# Side-chain swaps in a nanobody against a bacterial pyrophosphokinase

The target was bacterial 2-amino-4-hydroxy-6-hydroxymethyldihydropteridine pyrophosphokinase.

Target sequence: MSTTLHKAIIGVGSNIDPWTHIEKAEQILASEADLRGIAAYAVTKPVGVTDQTDFVNGAYYVVTPLEREQFVAFLKDVENRLGRVRGPQKFGPRTMDLDLVAWDEDVLDKDFYRYDHVRIPVSELIDRYQLKLRKQKMNHIEEEEHGSAKRFTESD

Starting nanobody, numbered sequentially rather than by an antibody scheme: QVQLVESGGGMVQPGGSLRLSCAASGFTVSSYVMSWVRRAPGKGPEWVSTISPIRGIPSYADSVKGRFTISRDNAKNTLYLQMNSLKPEDTALYYCTAIIFDPGGSPDDVKEYWGQGTQVTVSS

Predicted starting complex, target first:
């Protein structure tokens, strides 16, 4: 059995019945992985268009004995269980996105440097759990000086 | 090369049992997420069950809990689905699936592999 444990930070986003799917995702992560922390969720309300749904973003901190590839596959499986349509039809509801943002000391998702809806919840977990991240791996330090990053918007 | 071959389907009366097998090659079944997915006539795919890598933690759709059991045999590199108390609603083409990370890609480059499926028909 592997004795190596890895630290994962997962970004979450949902705009289809988000609180129901968030509750289910938390239950799966708590029961099937070692869920250590949940950042405060952020809600973005629609502006100017009344038929848009709320967008909820957050982050999770998980410790896992899985290798990175296995853990990414686990996250995709959780998305599938929560109603993502598989196979040649990709039209089903996209209920939740679970993205691996950081793995051990490495930031893997550049959106951490670009968007407040990723940076804020992930930074909360980093600060709360005193996690160490290697920032030199991103060649975007100059690009982060702008304070108004675009909100992460799923466009399919 | 990754291959998934399902077997064990057939016709059975309501209340009966079947065991599906999925022989895997090109990867180790205990190292990756493996699932059963079914497609009933005229319907889209429905997730049935998943077994986690390493720890082998099973999860089930509500419609099959208590009746179906997912398992694997690491020595035979084979995934199983034991189906008990079968109902006509369980009639479907059953697929074995694996989600395998592409070692040359980015962290979110996973590939989903499907077998050809095995037919299960539950009727009187």
């Amino acid at each position: 059995m592997s004795t190596t444990l890895h630290k994962a930070i997962i970004g979450v986003g949902s705009n289809i019945d988000p609180w129901t799917h968030i509750e289910k995702a938390e239950q799966i992560l708590a029961s099937e992985a070692d869920l250590r922390g949940i950042a405060a969720y952020a809600v973005t309300k629609p502006v100017g268009v009344t038929d848009q749904t709320d967008f909820v973003n957050g982050a999770y901190y998980v410790v896992t004995p899985l290798e990175r590839e296995q853990f990414v596959a686990f996250l995709k499986d959780v998305e599938n269980r929560l109603g993502r349509v598989r196979g040649p039809q990709k039209f089903g509801p996209r209920t939740m996105d679970l993205d691996l943002v950081a793995w051990d000391e490495d930031v893997l998702d550049k959106d951490f440097y670009r968007y407040d809806h990723v940076r804020i919840p992930v930074s909360e977990l980093i600060d709360r759990y005193q996690l160490k991240l290697r920032k030199q791996k991103m060649n975007h330090i100059e690009e982060e000086e702008h304070g108004s990053a675009k909100r992460f918007t799923e466009s399919d | 090369q990754v291959q998934l071959v399902e077997s064990g389907g057939g016709m059975v009366q309501p209340g009966g049992s079947l065991r599906l097998s999925c022989a895997a090659s090109g990867f180790t079944v205990s190292s990756y997420v493996m699932s059963w997915v079914r497609r009933a006539p005229g319907k889209g795919p429905e997730w049935v069950s998943t077994i986690s890598p390493i720890r082998g933690i099973p999860s089930y759709a509500d419609s099959v809990k208590g009746r179906f059991t997912i398992s694997r045999d690491n020595a035979k590199n084979t995934l199983y689905l034991q189906m008990n108390s079968l109902k006509p609603e369980d009639t479907a083409l059953y697929y074995c699936t694996a989600i395998i990370f592409d070692p040359g890609g980015s962290p979110d480059d996973v590939k989903e592999y499907w077998g050809q499926g095995t037919q299960v028909t539950v009727s009187s």

All structures and binding outcomes described here were computed, not measured.

1. The candidate changing the binder's valine 33 to isoleucine and threonine 50 to lysine was predicted to bind more weakly than the starting design. Val33, in the first binding loop (CDR1), had rested against target Ala73, Phe74 and Asp77, while Thr50, in CDR2, had only grazed target Asp77 and Arg81. The candidate had no reliable pose. Lysine may have been repelled by that arginine, or isoleucine may have crowded the helix.

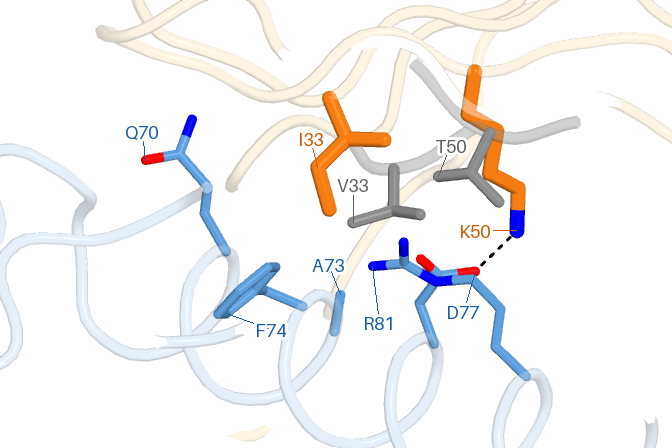
Valine 33 to isoleucine and threonine 50 to lysine, with old side chains gray, new ones orange, and target residues, including Asp77 and Arg81, blue. Throughout, dashed lines are the polar contacts of just the one model drawn; some don't hold up in repeat predictions, and the text doesn't count them.

2. With threonine 50 to glutamate and phenylalanine 101 to lysine, the predicted interaction was greatly reinforced. Glu50 formed salt bridges with target Arg81 and Arg84, despite lying near the like-charged Asp77. In CDR3, Lys101 lay against target Glu69, as phenylalanine had. The pose shifted: binder Ser31 and Tyr32 settled against target Gln70, Tyr32 also met Ala73, and binder Trp47 left Arg81. Reaching the arginines plausibly helped, although neither swap was tested alone. Both were carried forward.

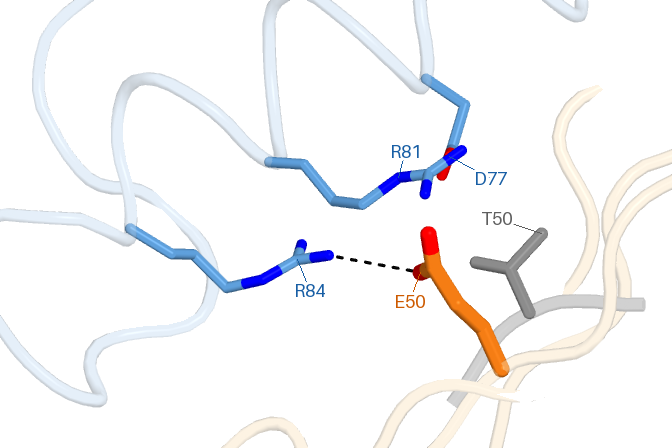
Threonine 50 to glutamate, with target Asp77, Arg81 and Arg84.

3. When arginine 55 went to asparagine and aspartate 108 to tryptophan, predicted binding fell far below that of the best design so far. Arg55, in CDR2, had hydrogen-bonded to the backbone of target Ala30, Ser31 and Ala33, whereas Asp108, in CDR3, had merely brushed target Val72. No dependable pose emerged. Asparagine may have been too short to reach that backbone, or tryptophan too bulky for its site.

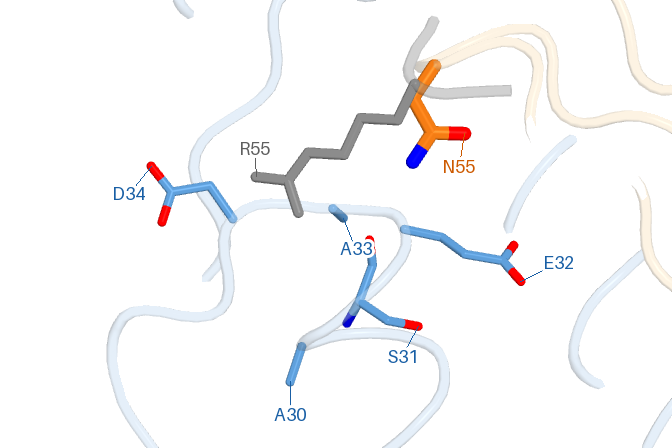
Arginine 55 to asparagine, beside target Ala30 through Asp34.

4. The candidate with proline 107 to tryptophan and aspartate 108 to tryptophan was expected to bind far more weakly than the best design so far. Both original CDR3 residues had sat at the fringe of the interface near target Val72, with Pro107 also near target Arg68. The candidate could not be placed with confidence. Such light contacts did not explain the loss, though replacing a rigid proline and a charge with large rings could have reshaped the loop.

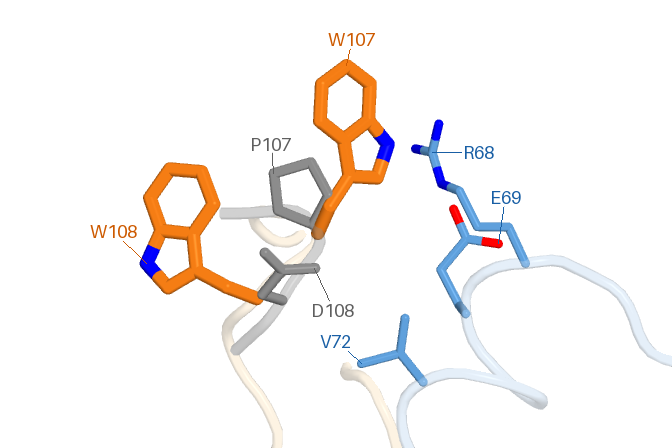
Proline 107 and aspartate 108 each to tryptophan, laid onto the earlier pose near target Arg68, Glu69 and Val72.

5. Swapping serine 31 to aspartate and valine 33 to asparagine severely undermined the modelled interaction. These CDR1 residues had leaned on target Gln70 and Asp77, respectively, and no trustworthy pose remained. Aspartate may have been unwelcome near a helix already bearing acidic residues, while asparagine may have lost its surrounding water without finding hydrogen bonds in return.

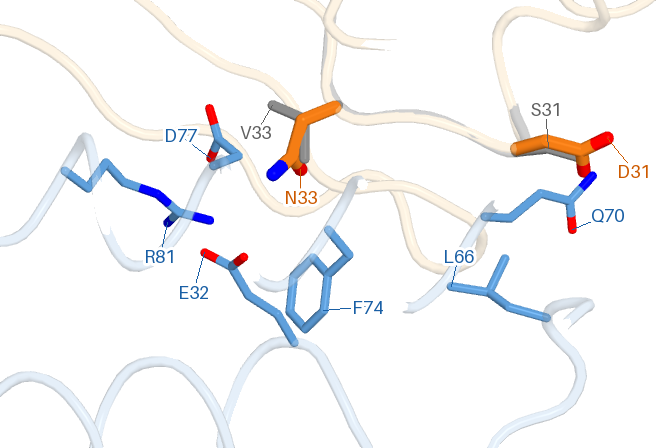
Serine 31 to aspartate and valine 33 to asparagine, laid onto the earlier pose near target Gln70, Phe74 and Asp77.

6. With arginine 55 to threonine and aspartate 108 to tyrosine, computed binding went down sharply. The pose was uncertain, but threonine seemed unlikely to reproduce arginine's long reach to the target backbone around Ala30 to Ala33. As in candidate 3, however, a shorter residue 55 came with an aromatic residue 108, so either could have been responsible.

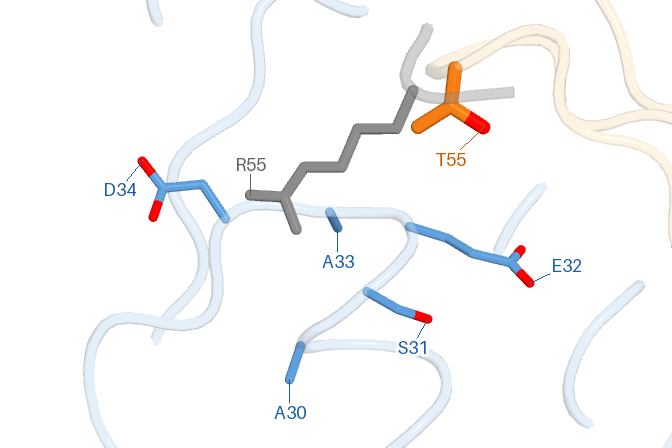
Arginine 55 to threonine, beside target Ala30 through Asp34.

7. The candidate carrying isoleucine 57 to tyrosine and lysine 101 to phenylalanine was predicted to bind much more weakly than the best design so far. Ile57, in CDR2, had touched target Glu32, and Lys101 had touched target Glu69. The new contacts could not be established. Since the starting design had accommodated Phe101, the bulky tyrosine was the likelier suspect, though it was not isolated.

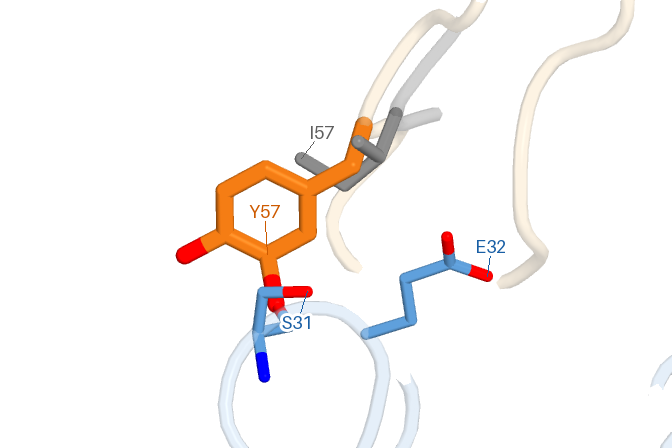
Isoleucine 57 to tyrosine, with target Ser31 and Glu32.

8. With valine 33 to methionine and threonine 97 to methionine, the predicted interaction was undermined. Met33 kept valine's contact with target Asp77 and also reached Phe74. In CDR3, Thr97 had skimmed target Lys90, whereas Met97 found no consistent partner. The added contact thus brought no net gain, perhaps because long, flexible side chains fitted one or both sites poorly.

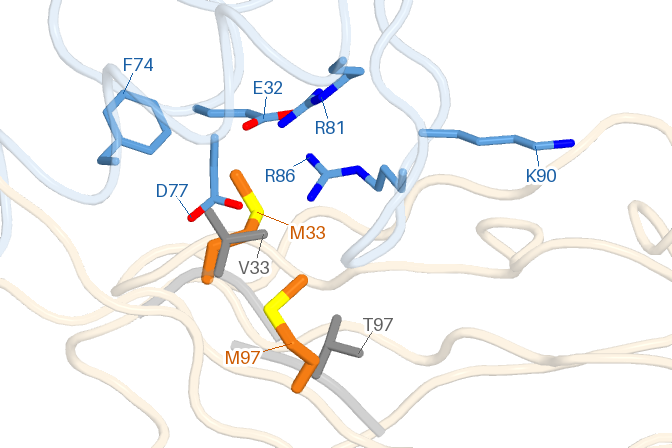
Valine 33 and threonine 97 each to methionine, with target Phe74, Asp77 and Lys90.

9. On swapping serine 31 to glutamine and valine 110 to alanine, modelled binding dropped steeply. Ser31 had sat against target Gln70, and Val110, in CDR3, against target Ala73 and Lys76. No convincing pose was found. Glutamine may have needed more room than was available, while alanine would have offered less nonpolar surface to the helix.

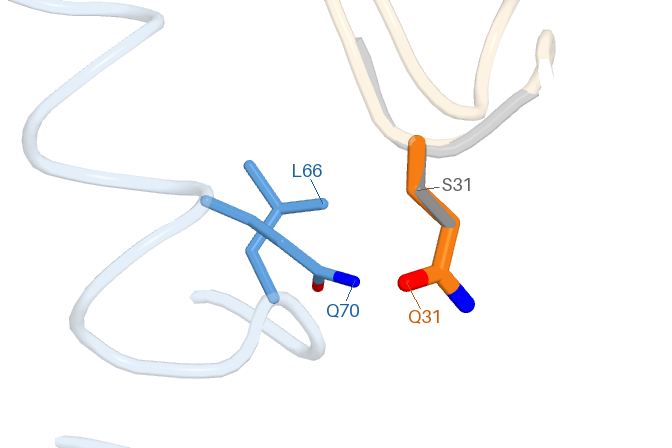
Serine 31 to glutamine, laid onto the earlier pose near target Leu66 and Gln70.

10. The candidate with glutamate 50 to glutamine and isoleucine 57 to glutamine was expected to bind about on par with the best design so far. Gln50 gave up the salt bridges but stayed against target Arg81 and hydrogen-bonded to Asp77 and Arg84. Gln57 still met target Glu32, and binder Val33 gained contact with target Phe74. New hydrogen bonds and relief from the repulsion with Asp77 may have offset the lost attraction, suggesting that position 50 did not strictly need a charge. Neither swap was kept.

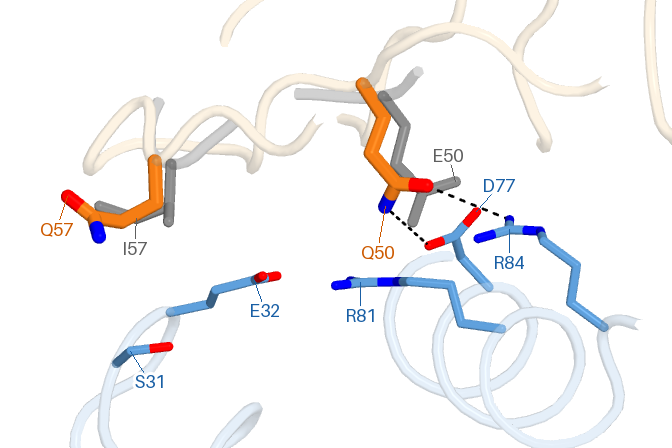
Glutamate 50 and isoleucine 57 each to glutamine, with target Glu32, Asp77, Arg81 and Arg84.

11. Swapping valine 33 to alanine and isoleucine 54 to valine reinforced the predicted interaction. Ala33 still touched target Asp77, and Val54, in CDR2, still lay against target Pro65 and Leu66. Binder Pro45 lost its contact with target Phe91, and Glu50 lost its salt bridge to target Arg84. The contacts did not explain the gain, though smaller side chains might have seated more comfortably. This became the best design so far.

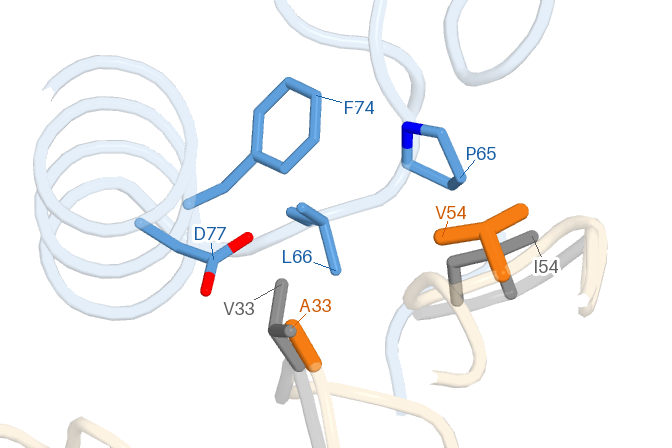
Valine 33 to alanine and isoleucine 54 to valine, with target Pro65, Leu66, Phe74 and Asp77.

12. With serine 52 to lysine and isoleucine 57 to asparagine, computed binding went far down. Both original CDR2 residues had rested on target Glu32, and the candidate lacked a credible pose. Lysine could in principle have paired with that glutamate, but it may not have fitted in a serine's space. Asparagine may also have covered Glu32 less well than isoleucine.

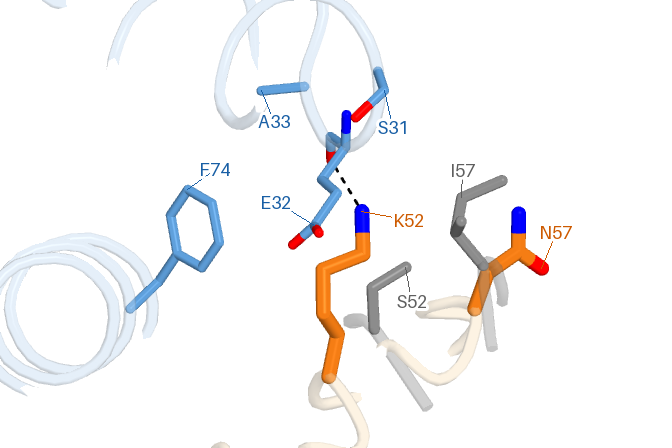
Serine 52 to lysine and isoleucine 57 to asparagine, with target Ser31, Glu32, Ala33 and Phe74.

13. The candidate carrying arginine 55 to lysine and proline 107 to asparagine was predicted to bind about as well as the best design so far. Lys55 retained hydrogen bonds to the backbone of target Ser31 and Ala33, though not Ala30. Asn107 only brushed target Arg68, on which proline had by then been resting. A long, positive hydrogen-bond donor apparently sufficed at 55, and proline was not essential at 107. The swaps were not carried forward.

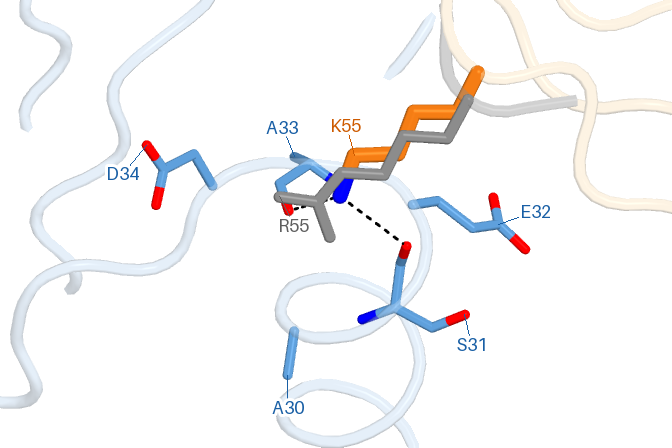
Arginine 55 to lysine, beside target Ala30 through Asp34.

14. With isoleucine 57 to glutamine and isoleucine 99 to arginine, the modelled interaction was badly undermined. Ile57 had contacted target Glu32, and Ile99, in CDR3, had lain across target Lys76 and Asp77. The candidate had no reliable pose. Gln57 had been tolerated in candidate 10, albeit in a different background, so suspicion fell on arginine, which would have brought extra length and positive charge next to target Lys76.

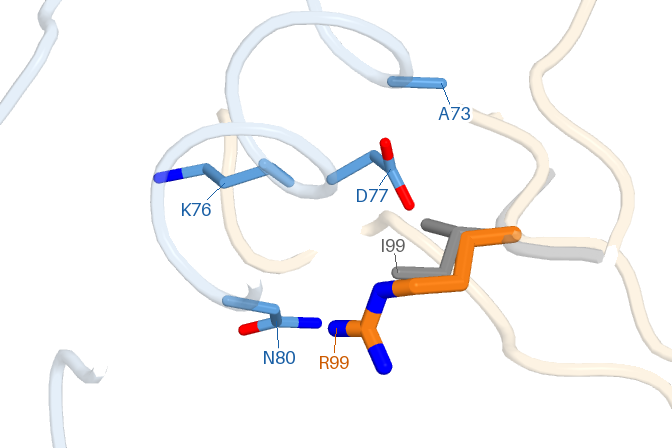
Isoleucine 99 to arginine, laid onto the earlier pose near target Ala73, Lys76, Asp77 and Asn80.

15. When proline 53 went to phenylalanine and lysine 101 to phenylalanine, predicted binding fell sharply. Pro53 had nestled against target Leu66 and Phe74, and Lys101 against target Glu69. The new arrangement was uncertain. Although the patch under Pro53 was hydrophobic, a phenyl ring may have overfilled it, or CDR2 may have needed proline to hold its turn. The swap at 101 could also have contributed.

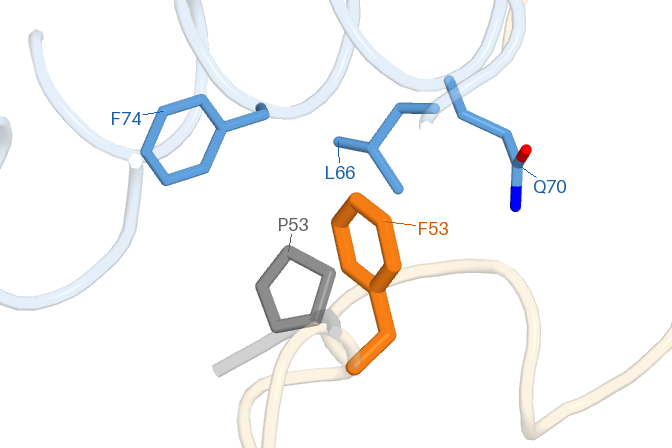
Proline 53 to phenylalanine, with target Leu66, Gln70 and Phe74.

16. The candidate with serine 31 to aspartate and lysine 101 to glutamate was expected to bind far more weakly than the best design so far. The original residues had touched target Gln70 and Glu69, respectively, and no dependable pose survived. Both swaps added negative charge near that acidic end of the helix, making repulsion a reasonable inference, consistent with the loss in candidate 5.

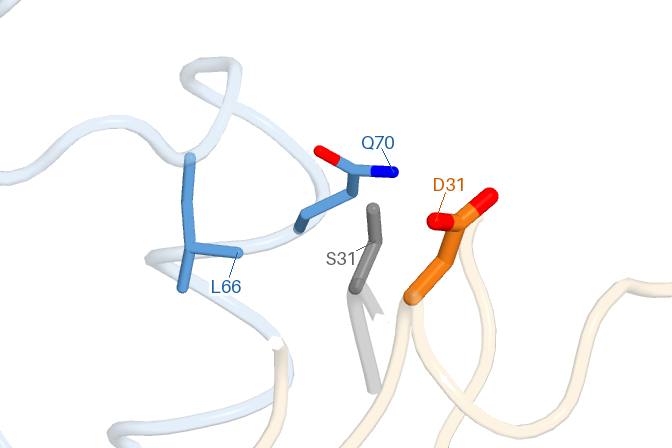
Serine 31 to aspartate, with target Leu66 and Gln70.

17. Swapping isoleucine 99 to leucine and lysine 101 to phenylalanine reinforced the computed interaction. Leu99 kept the contacts with target Lys76 and Asp77, Phe101 kept the one with target Glu69, and binder Val54 newly reached target Met1. Leucine's different branching may have fitted better, though the largely unchanged contacts left the cause open. The result also suggested that Phe101 alone had not caused the losses in candidates 7 and 15. Both swaps were kept.

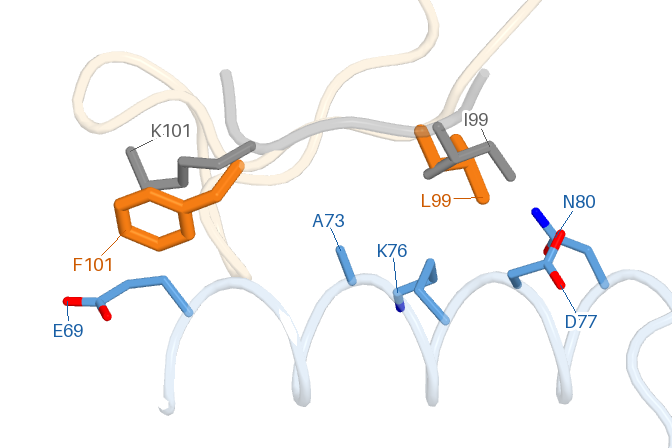
Isoleucine 99 to leucine and lysine 101 to phenylalanine, with target Glu69, Lys76 and Asp77.

18. With glutamate 50 to threonine and isoleucine 57 to arginine, predicted binding went down steeply. Thr50 made no lasting contact where glutamate had formed a salt bridge with target Arg81. Arg57 still lay against target Glu32 and also reached Ser31, but formed no salt bridge, and binder Glu112 lost its pairing with target Lys90. The loss fitted a need for polar reach at 50, although arginine may have shared the blame.

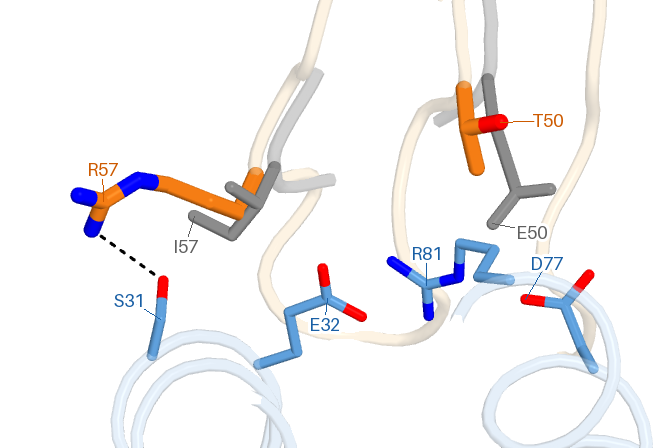
Glutamate 50 to threonine and isoleucine 57 to arginine, with target Ser31, Glu32, Asp77 and Arg81.

Candidate 17 was the best overall, with a confidently modelled interface and predicted binding far stronger than at the start. It carried valine 33 to alanine, threonine 50 to glutamate, isoleucine 54 to valine and isoleucine 99 to leucine, with position 101 back at phenylalanine.

Final sequence: QVQLVESGGGMVQPGGSLRLSCAASGFTVSSYAMSWVRRAPGKGPEWVSEISPVRGIPSYADSVKGRFTISRDNAKNTLYLQMNSLKPEDTALYYCTALIFDPGGSPDDVKEYWGQGTQVTVSS

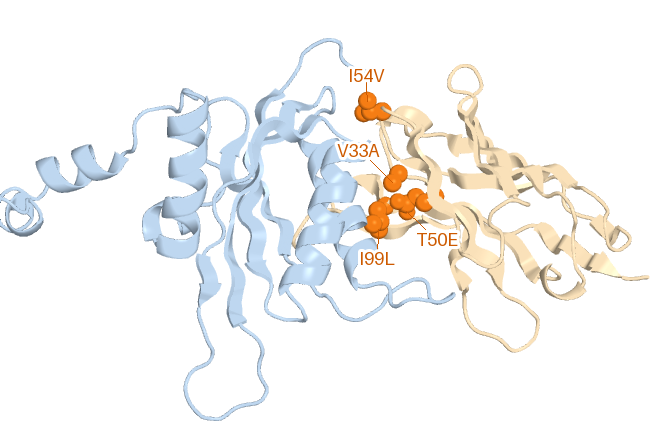
The whole final complex, with the target pale blue, the binder pale orange, and side chains that differ from the start as orange spheres.

Because swaps came in pairs, what this target wanted at any single position remained an inference. Along the target helix from Glu69 to Arg81, the predictions favored a polar side chain with enough reach at binder position 50, either glutamate or glutamine. They also favored small residues at 31 and 33, and nonpolar contacts from binder Leu99, Phe101 and Val110, with Tyr32 resting on the same helix.

In CDR2, they favored compact Pro53 and Val54 against target Leu66, and arginine or lysine at 55 to hydrogen-bond to the target backbone around Ser31 and Ala33. Target Glu32 was best met by a small Ser52 and by isoleucine, or possibly glutamine, at 57. Binder framework residues Val37, Glu46 and Trp47 lay against the target loop from Arg84 to Lys90, where binder Thr97 and Glu112 held Lys90 through a hydrogen bond and a salt bridge.

The predictions disfavored designs with acidic residues at binder positions 31 and 101, positive ones at 50, 52, 57 or 99, larger ones at 33, short ones at 55, or aromatic rings at 53, 57, 107 or 108. A nearby opposite charge or hydrophobic patch was not enough to justify a bigger side chain.